# Side-chain swaps in a nanobody against an Archaeoglobi DUF2551 protein

The target was a DUF2551 domain-containing protein from Archaeoglobi.

Target sequence: MREVVERLKAYLARDRTGLRRELLLIFLQGGKYSSSEIHDLLKSKGYDVNQKGVSAMIGIIGSRLGIIKSEGGDKRKYYLKKEYVELVREIVEANL

Starting nanobody, numbered sequentially along the chain: EVQLVESGGGLVQAGGSLRLSCVASGITIENILMAWYRQPPGNERDWVATIIKKVTVYADSVKGRFTVSRDNAKNTLYLQMNSLEPEDTATYYCWDDKNRIWGQGTLVTVSS

In silico complex, binder last:
Amino acid sequence: MREVVERLKAYLARDRTGLRRELLLIFLQGGKYSSSEIHDLLKSKGYDVNQKGVSAMIGIIGSRLGIIKSEGGDKRKYYLKKEYVELVREIVEANL
Amino acid sequence: EVQLVESGGGLVQAGGSLRLSCVASGITIENILMAWYRQPPGNERDWVATIIKKVTVYADSVKGRFTVSRDNAKNTLYLQMNSLEPEDTATYYCWDDKNRIWGQGTLVTVSS
Repeated sequence: MREVVERLKAYLARDRTGLRRELLLIFLQGGKYSSSEIHDLLKSKGYDVNQKGVSAMIGIIGSRLGIIKSEGGDKRKYYLKKEYVELVREIVEANL
Repeated sequence: EVQLVESGGGLVQAGGSLRLSCVASGITIENILMAWYRQPPGNERDWVATIIKKVTVYADSVKGRFTVSRDNAKNTLYLQMNSLEPEDTATYYCWDDKNRIWGQGTLVTVSS
């Protein structure tokens, strides 16, 4: 738990444009999203990001932070692990 | 200052339809992320659908049956619910992501 807090704070500390924060805010809505849906949502919020960039960010959150799950066959969906939702909310919202 | 007021809930038979409205005041909803959530009796609040500009995203459980839309002239968010099932029974809430506020909710009861 403390190690996830430090990694998440470090991840957000490098967020110069707010893009990483907005990605986490999308996950905090509680839905399950494909990478293409995340890309569409971020672009509609005004962020200049391509599909490859979105996939890379999801990969980092999954492998380095360990805070998301995936499910599905052909159309993979991503969502926050239940045990981290409130932790992620506190850290993200403290920086709003 | 900012208020969201849901309406349109009620009692409906399975297979029926309802259209929910969420009237916003104190904010213009045209370019912000808005969402619908629902809370079944005795359960946690679940995400239903999200809209921002022309982008819509739905929970798998409602996809193809529910449609979220927005009327910018009326500053109103809609949820068209078709082919309703008893498991759709819940209090439905409108969410304003910019100000991070909820409406009061509107109860939908689907009888078998």

All structures and binding outcomes described here were computed rather than measured.

## V55->A + V57->I

In the binder's CDR2, V55 rested against target D40, and V57 against target Y33, E37 and L41. The V55->A + V57->I variant showed far poorer predicted binding than the start. No reliable pose emerged. Trimming one side chain and enlarging the other may have spoiled the fit, but neither swap could be singled out.

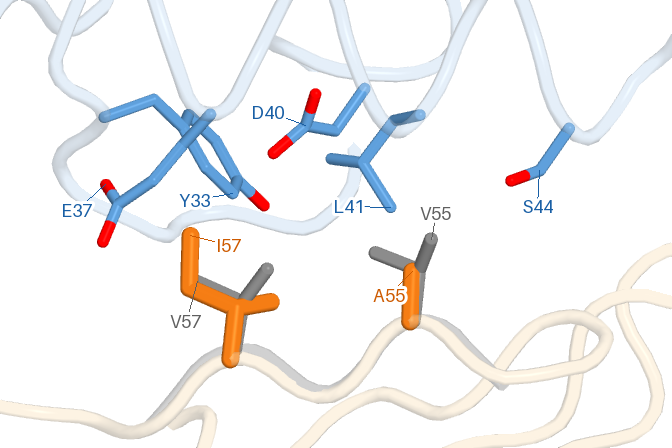
V55->A and V57->I on the earlier pose, with old side chains gray, new ones orange, and target Y33, E37, D40, L41 and S44 blue. In every panel, a dashed line is a polar contact in that particular model; the text counts only contacts that most of the models share.

## I52->V

Binder I52, also in CDR2, lay against the target's helical S44 and K45. Versus the starting design, I52->V was predicted to bind worse. Its placement was uncertain, so I could only guess that, in this background, the missing methyl group had supported the packing.

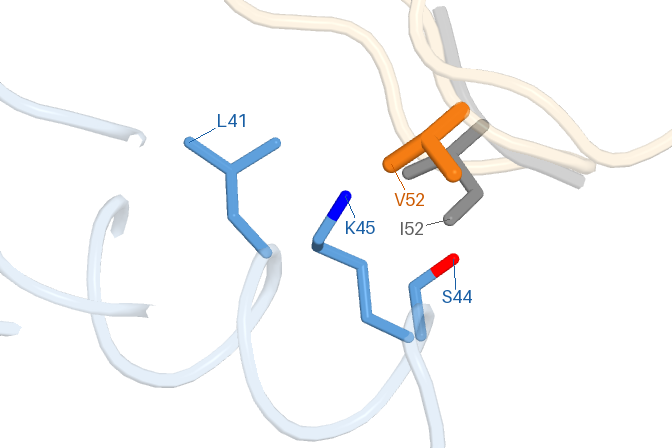
I52->V beside target L41, S44 and K45.

## T50->V + V57->A + D97->N

Binder T50 hydrogen-bonded to target Q29, V57 covered target Y33, E37 and L41, and D97 in CDR3 formed a salt bridge with target K45. With all three swapped, the binder was expected to grip far more loosely than the start. It could not be placed convincingly. The lost hydroxyl, bulk or charge could each have contributed.

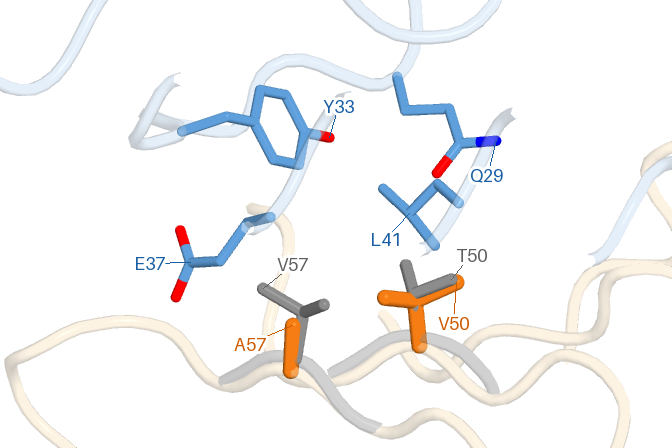
T50->V and V57->A on the earlier pose, near target Q29, Y33, E37 and L41.

## V57->K

Lysine replaced the valine lying on target Y33, E37 and L41. The modelled complex was about as stable as before, so the start remained the best design so far. K57 kept the packing on target Y33 and E37, added a salt bridge to E37 and hydrogen-bonded to the target K32 backbone. However, it left target L41 and approached the like charge of target K77, while binder Y37 lost target Q29. The gains and losses plausibly cancelled.

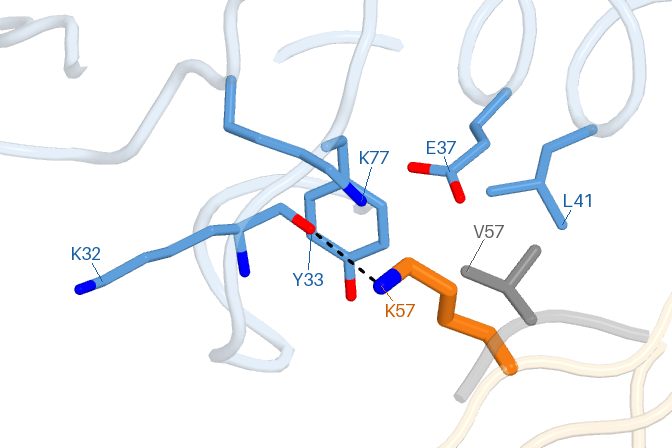
V57->K among target K32, Y33, E37, L41 and K77.

## L33->Q + I52->V + V55->T

Binder L33 in CDR1 touched target Q29 and K45, I52 touched target S44 and K45, and V55 touched target D40. For this variant, the predicted strength of binding grew, and it became the best design so far.

Q33 still lay against target Q29 but also hydrogen-bonded to target K45 and the L25 backbone. V52 and T55 both added contact with target L41, and T55 hydrogen-bonded to target S44. Polar groups probably suited these partly polar helical surfaces, though no swap could take sole credit. I52->V, unfavorable alone, was acceptable in this company.

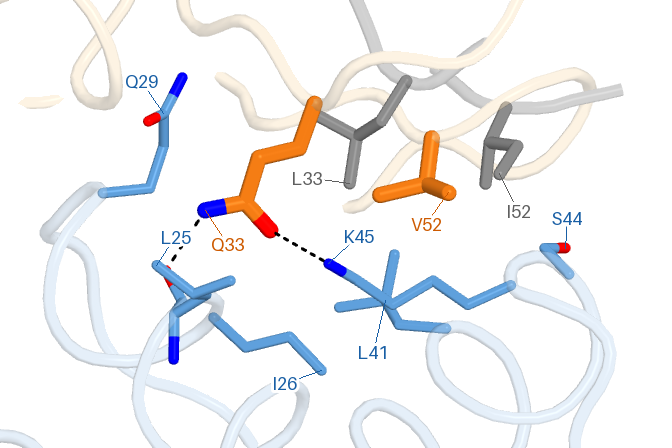
L33->Q and I52->V with target L25, I26, Q29, L41, S44 and K45.

## T50->R + D97->G + R100->K

Binder T50 now touched and hydrogen-bonded to target Y33, D97 leaned on target Q29, and R100 sat near the like-charged target R89. Once these swaps were in the sequence, computed affinity was far lower, and they were dropped. There was no dependable pose to inspect. Arginine may have crowded position 50, or glycine may have loosened CDR3.

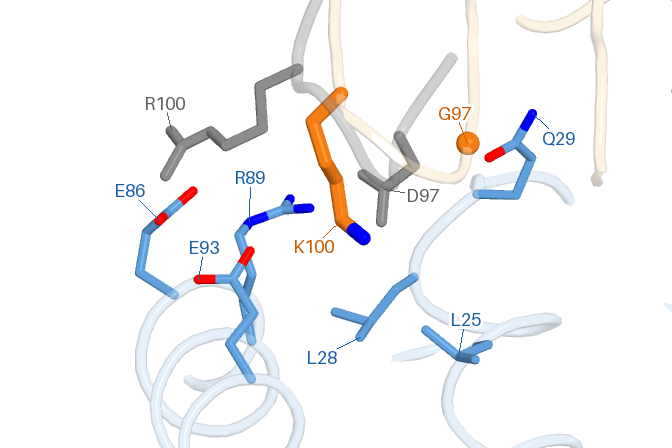
D97->G and R100->K on the earlier pose, near target L25, L28, Q29, E86, R89 and E93.

## N31->D + K54->T

Neither N31 in CDR1 nor K54 in CDR2 had a lasting contact with the target. The N31->D + K54->T variant showed better predicted binding and was carried forward. The new residues made no steady contact either, although binder Q33 gained a hydrogen bond to target Q29. The effect may have been indirect, through loop shape or overall charge.

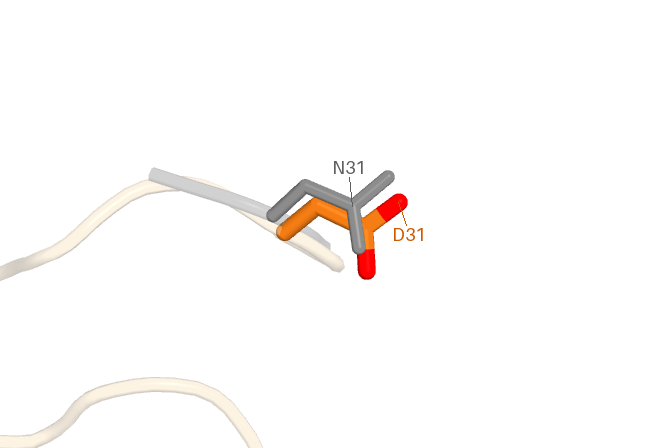
N31->D, with no target residue near enough to draw.

## V52->Q + K53->Q

Binder V52 sat against target L41, S44 and K45, and K53 against target S44. Versus the best design so far, the double glutamine variant was predicted to bind far worse. Q52 lost target L41, Q53 only grazed target S44, and the binder shifted, breaking Q33's hydrogen bonds to target L25 and Q29. A longer, polar residue at 52 may have suited the leucine poorly, but it was not tested alone.

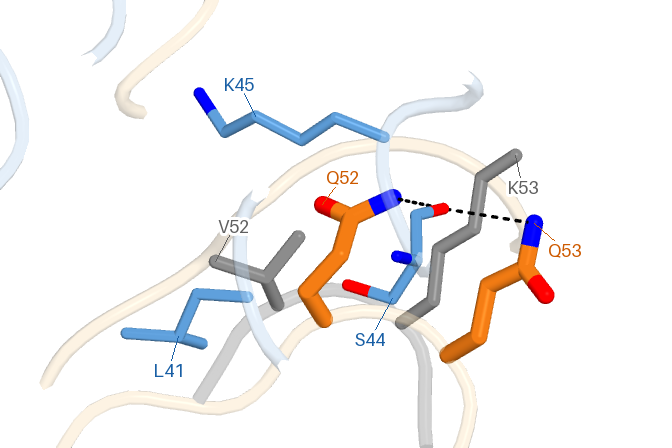
V52->Q and K53->Q beside target L41, S44 and K45.

## Q33->L + V52->I + T56->I

Binder Q33 hydrogen-bonded to target L25, Q29 and K45, V52 touched target L41, S44 and K45, and T56 had no regular partner. With two starting residues restored and T56->I added, the binder was expected to hold on far more loosely. L33 touched target Q29 and K45 without hydrogen bonds, I52 lost target L41, and I56 stayed unengaged. Binder D60 also lost its salt bridge to target K77. I suspected the missing amide at 33, though the swaps were confounded.

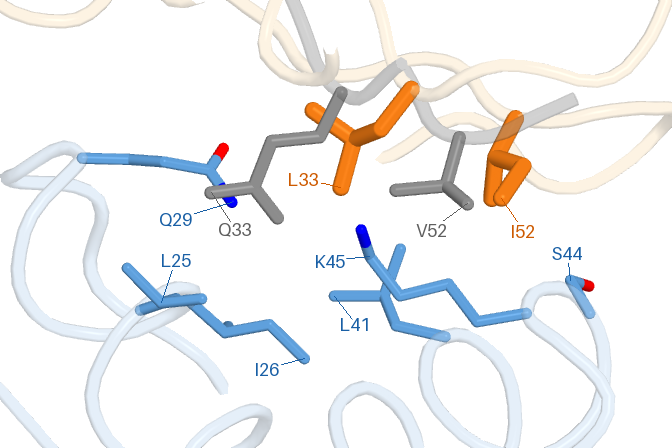
Q33->L and V52->I with target L25, I26, Q29, L41, S44 and K45.

## K98->R

K98 in the binder's CDR3 had no persistent target contact. With arginine there, the modelled complex was more stable, making this the best design so far. R98 only brushed target E93. Attraction to that carboxylate may have helped, but so faint a contact hardly explained the gain.

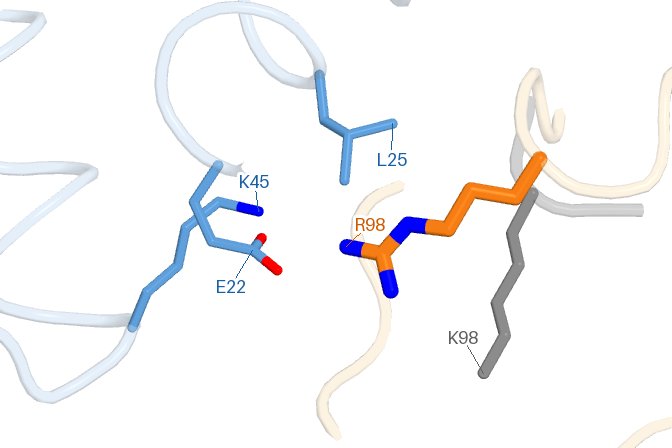
K98->R with target E22, L25 and K45.

## T55->I + D97->K

Binder T55 touched target D40 and L41 and hydrogen-bonded to S44. Binder D97 now lay on target L28 and Q29 and formed a salt bridge with R89. For this variant, the predicted strength of binding shrank sharply, and no trustworthy pose remained. Lysine facing target R89 could have been repelled, and isoleucine could have been too bulky at 55.

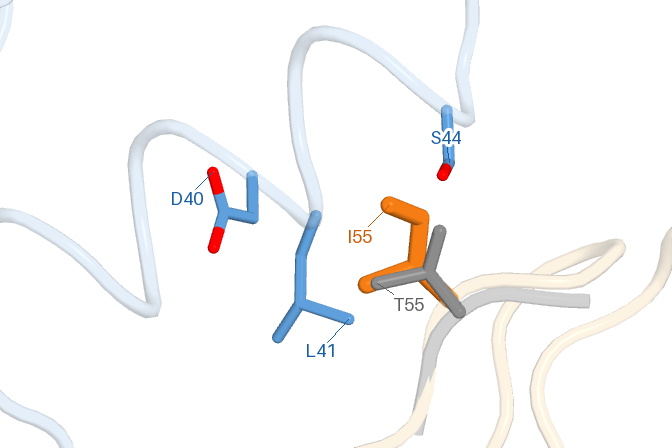
T55->I on the earlier pose, beside target D40, L41 and S44.

## K53->T

Binder K53 by now only skimmed target S44. With threonine in its place, computed affinity was essentially unchanged, and lysine stayed. T53 made the same glancing contact, suggesting that this side chain contributed little.

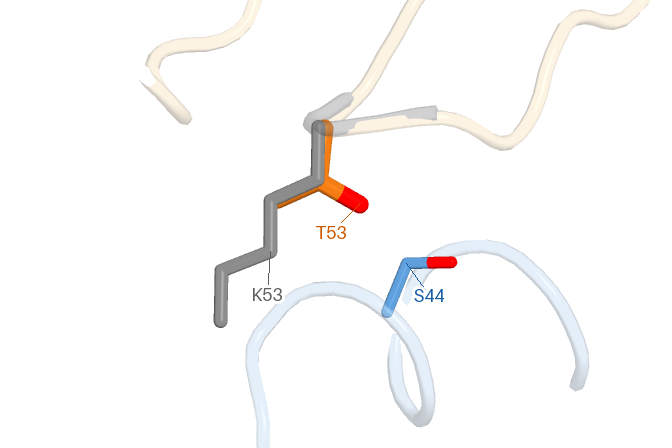
K53->T beside target S44.

## T50->V

Binder T50 packed against and hydrogen-bonded to Y33 in a target loop. The T50->V variant showed far poorer predicted binding. The pose shifted, V50 met target L41 instead, and binder Q33 lost its hold on target L25 and Q29. Valine is nearly threonine's shape, with a methyl replacing the hydroxyl, so that hydroxyl probably helped keep the interface in register.

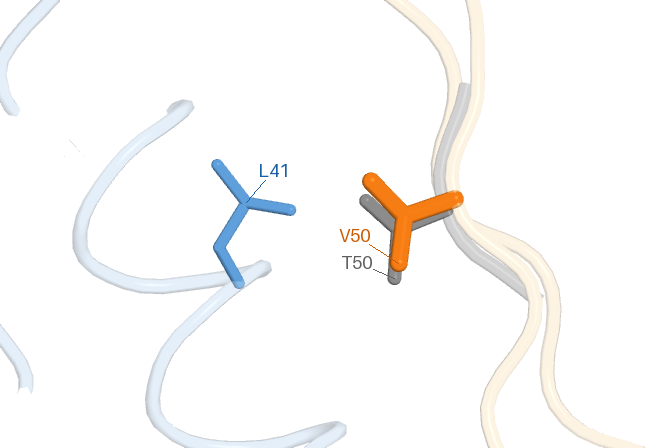
T50->V beside target L41, with the old binder laid onto the new pose.

## T55->V

The same swap came at binder T55, which touched target D40 and L41 and hydrogen-bonded to S44. Versus the best design so far, T55->V was predicted to bind about equally well, and threonine stayed. V55 packed against all three residues, while the binder's V52 backbone picked up a hydrogen bond to target S44. This hydroxyl seemed dispensable, perhaps because the serine found another partner.

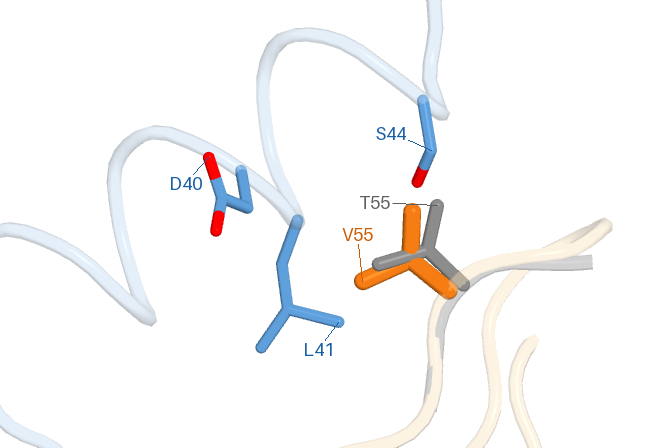
T55->V against target D40, L41 and S44.

## Q33->L + T55->V + D97->K

Binder Q33 hydrogen-bonded to target L25, Q29 and K45, T55 bonded to target S44, and D97 paired with target R89. Once all three were swapped, the expected grip was far looser. No clear pose was found. Since T55->V alone had been neutral, the lost amide at 33 and the reversed charge at 97 were the likelier causes.

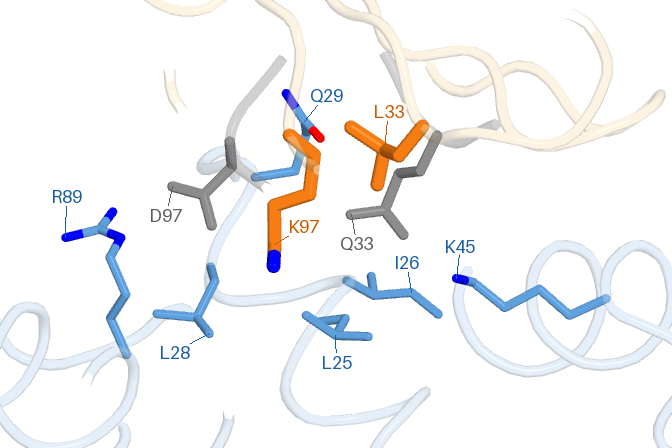
Q33->L and D97->K on the earlier pose, near target L25, I26, L28, Q29, K45 and R89.

## T55->S + D97->E + R100->H

Binder T55 contacted target D40, L41 and S44, and D97 contacted target L28, Q29 and R89. Binder R100 lay against target R89 and formed a salt bridge with E86. With these swaps, the modelled complex was far less stable. The binder took a different pose, where S55 and H100 had no steady partners and E97 sat near the like charge of target E22. Chemically similar replacements apparently failed to preserve the fit, though their separate effects were unknown.

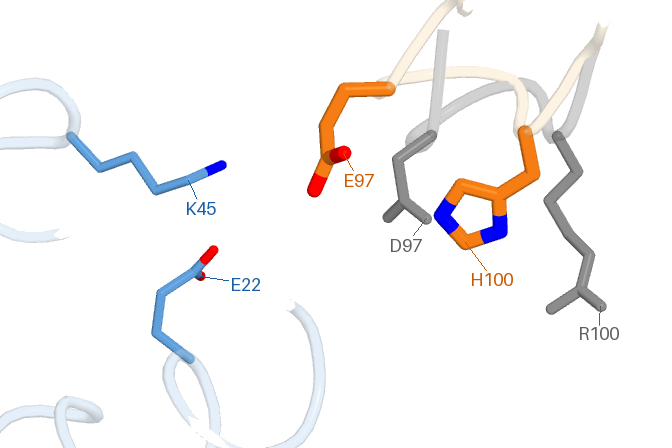
D97->E and R100->H with target E22 and K45, the old binder laid onto the new pose.

## D97->Y

Tyrosine replaced binder D97, which touched target L28 and Q29 and paired with R89. For this variant, the predicted strength of binding grew, and the swap was kept. Y97 packed against target L25 as well as L28 and Q29, and its backbone hydrogen-bonded to target Q29 and R89. Covering two helical leucines with a ring, together with those bonds, probably outweighed the lost salt bridge. None of the other residues tried here had offered such a broad, flat surface.

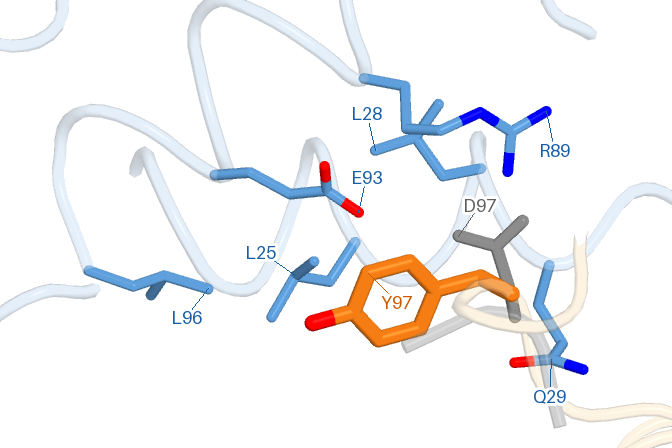
D97->Y among target L25, L28, Q29, R89, E93 and L96.

## The accumulated swaps

The best design overall carried N31->D + L33->Q + I52->V + K54->T + V55->T + D97->Y + K98->R. It was predicted to bind far better than the start, with a confidently modelled interface.

Final sequence: EVQLVESGGGLVQAGGSLRLSCVASGITIEDIQMAWYRQPPGNERDWVATIVKTTTVYADSVKGRFTVSRDNAKNTLYLQMNSLEPEDTATYYCWDYRNRIWGQGTLVTVSS

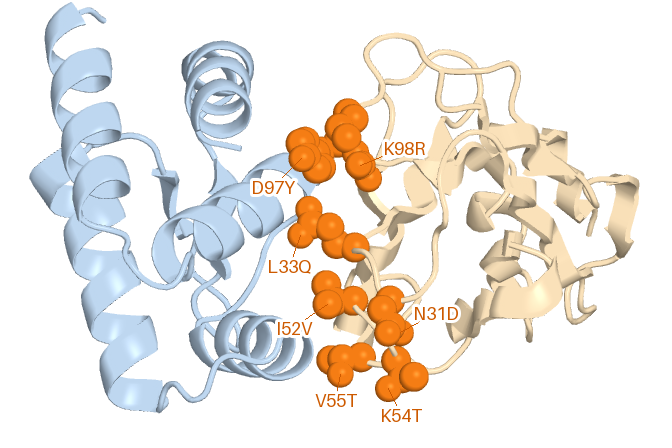
The final complex, with the target pale blue, the binder pale orange and side chains that differ from the start as orange spheres.

## What this target wants from a binder

The predictions favored surrounding target Q29 with binder Q33, A35, Y37, W95 and Y97, with a hydrogen-bonding amide at 33 and an aromatic ring at 97 over target L25 and L28. At target Y33, they favored a small hydroxyl-bearing residue at binder position 50, alongside framework W47. Around target L41, compact branched side chains did well: valine at 52 and 57, and threonine or valine at 55. Salt bridges completed the final model, joining binder D60, K63 and R100 to target K77, E37 and E93, respectively.

Binder position 53 tolerated threonine and 57 tolerated lysine, while R98 and the D31 and T54 pair were favored for reasons the contacts left unclear. The clearest thing to avoid, by these predictions, was removing the hydroxyl at 50. With less certainty, because the swaps came in groups, they also disfavored leucine at 33, long polar side chains at 50 or 52, side chains smaller than valine at 55 or 57, and a positive charge at 97.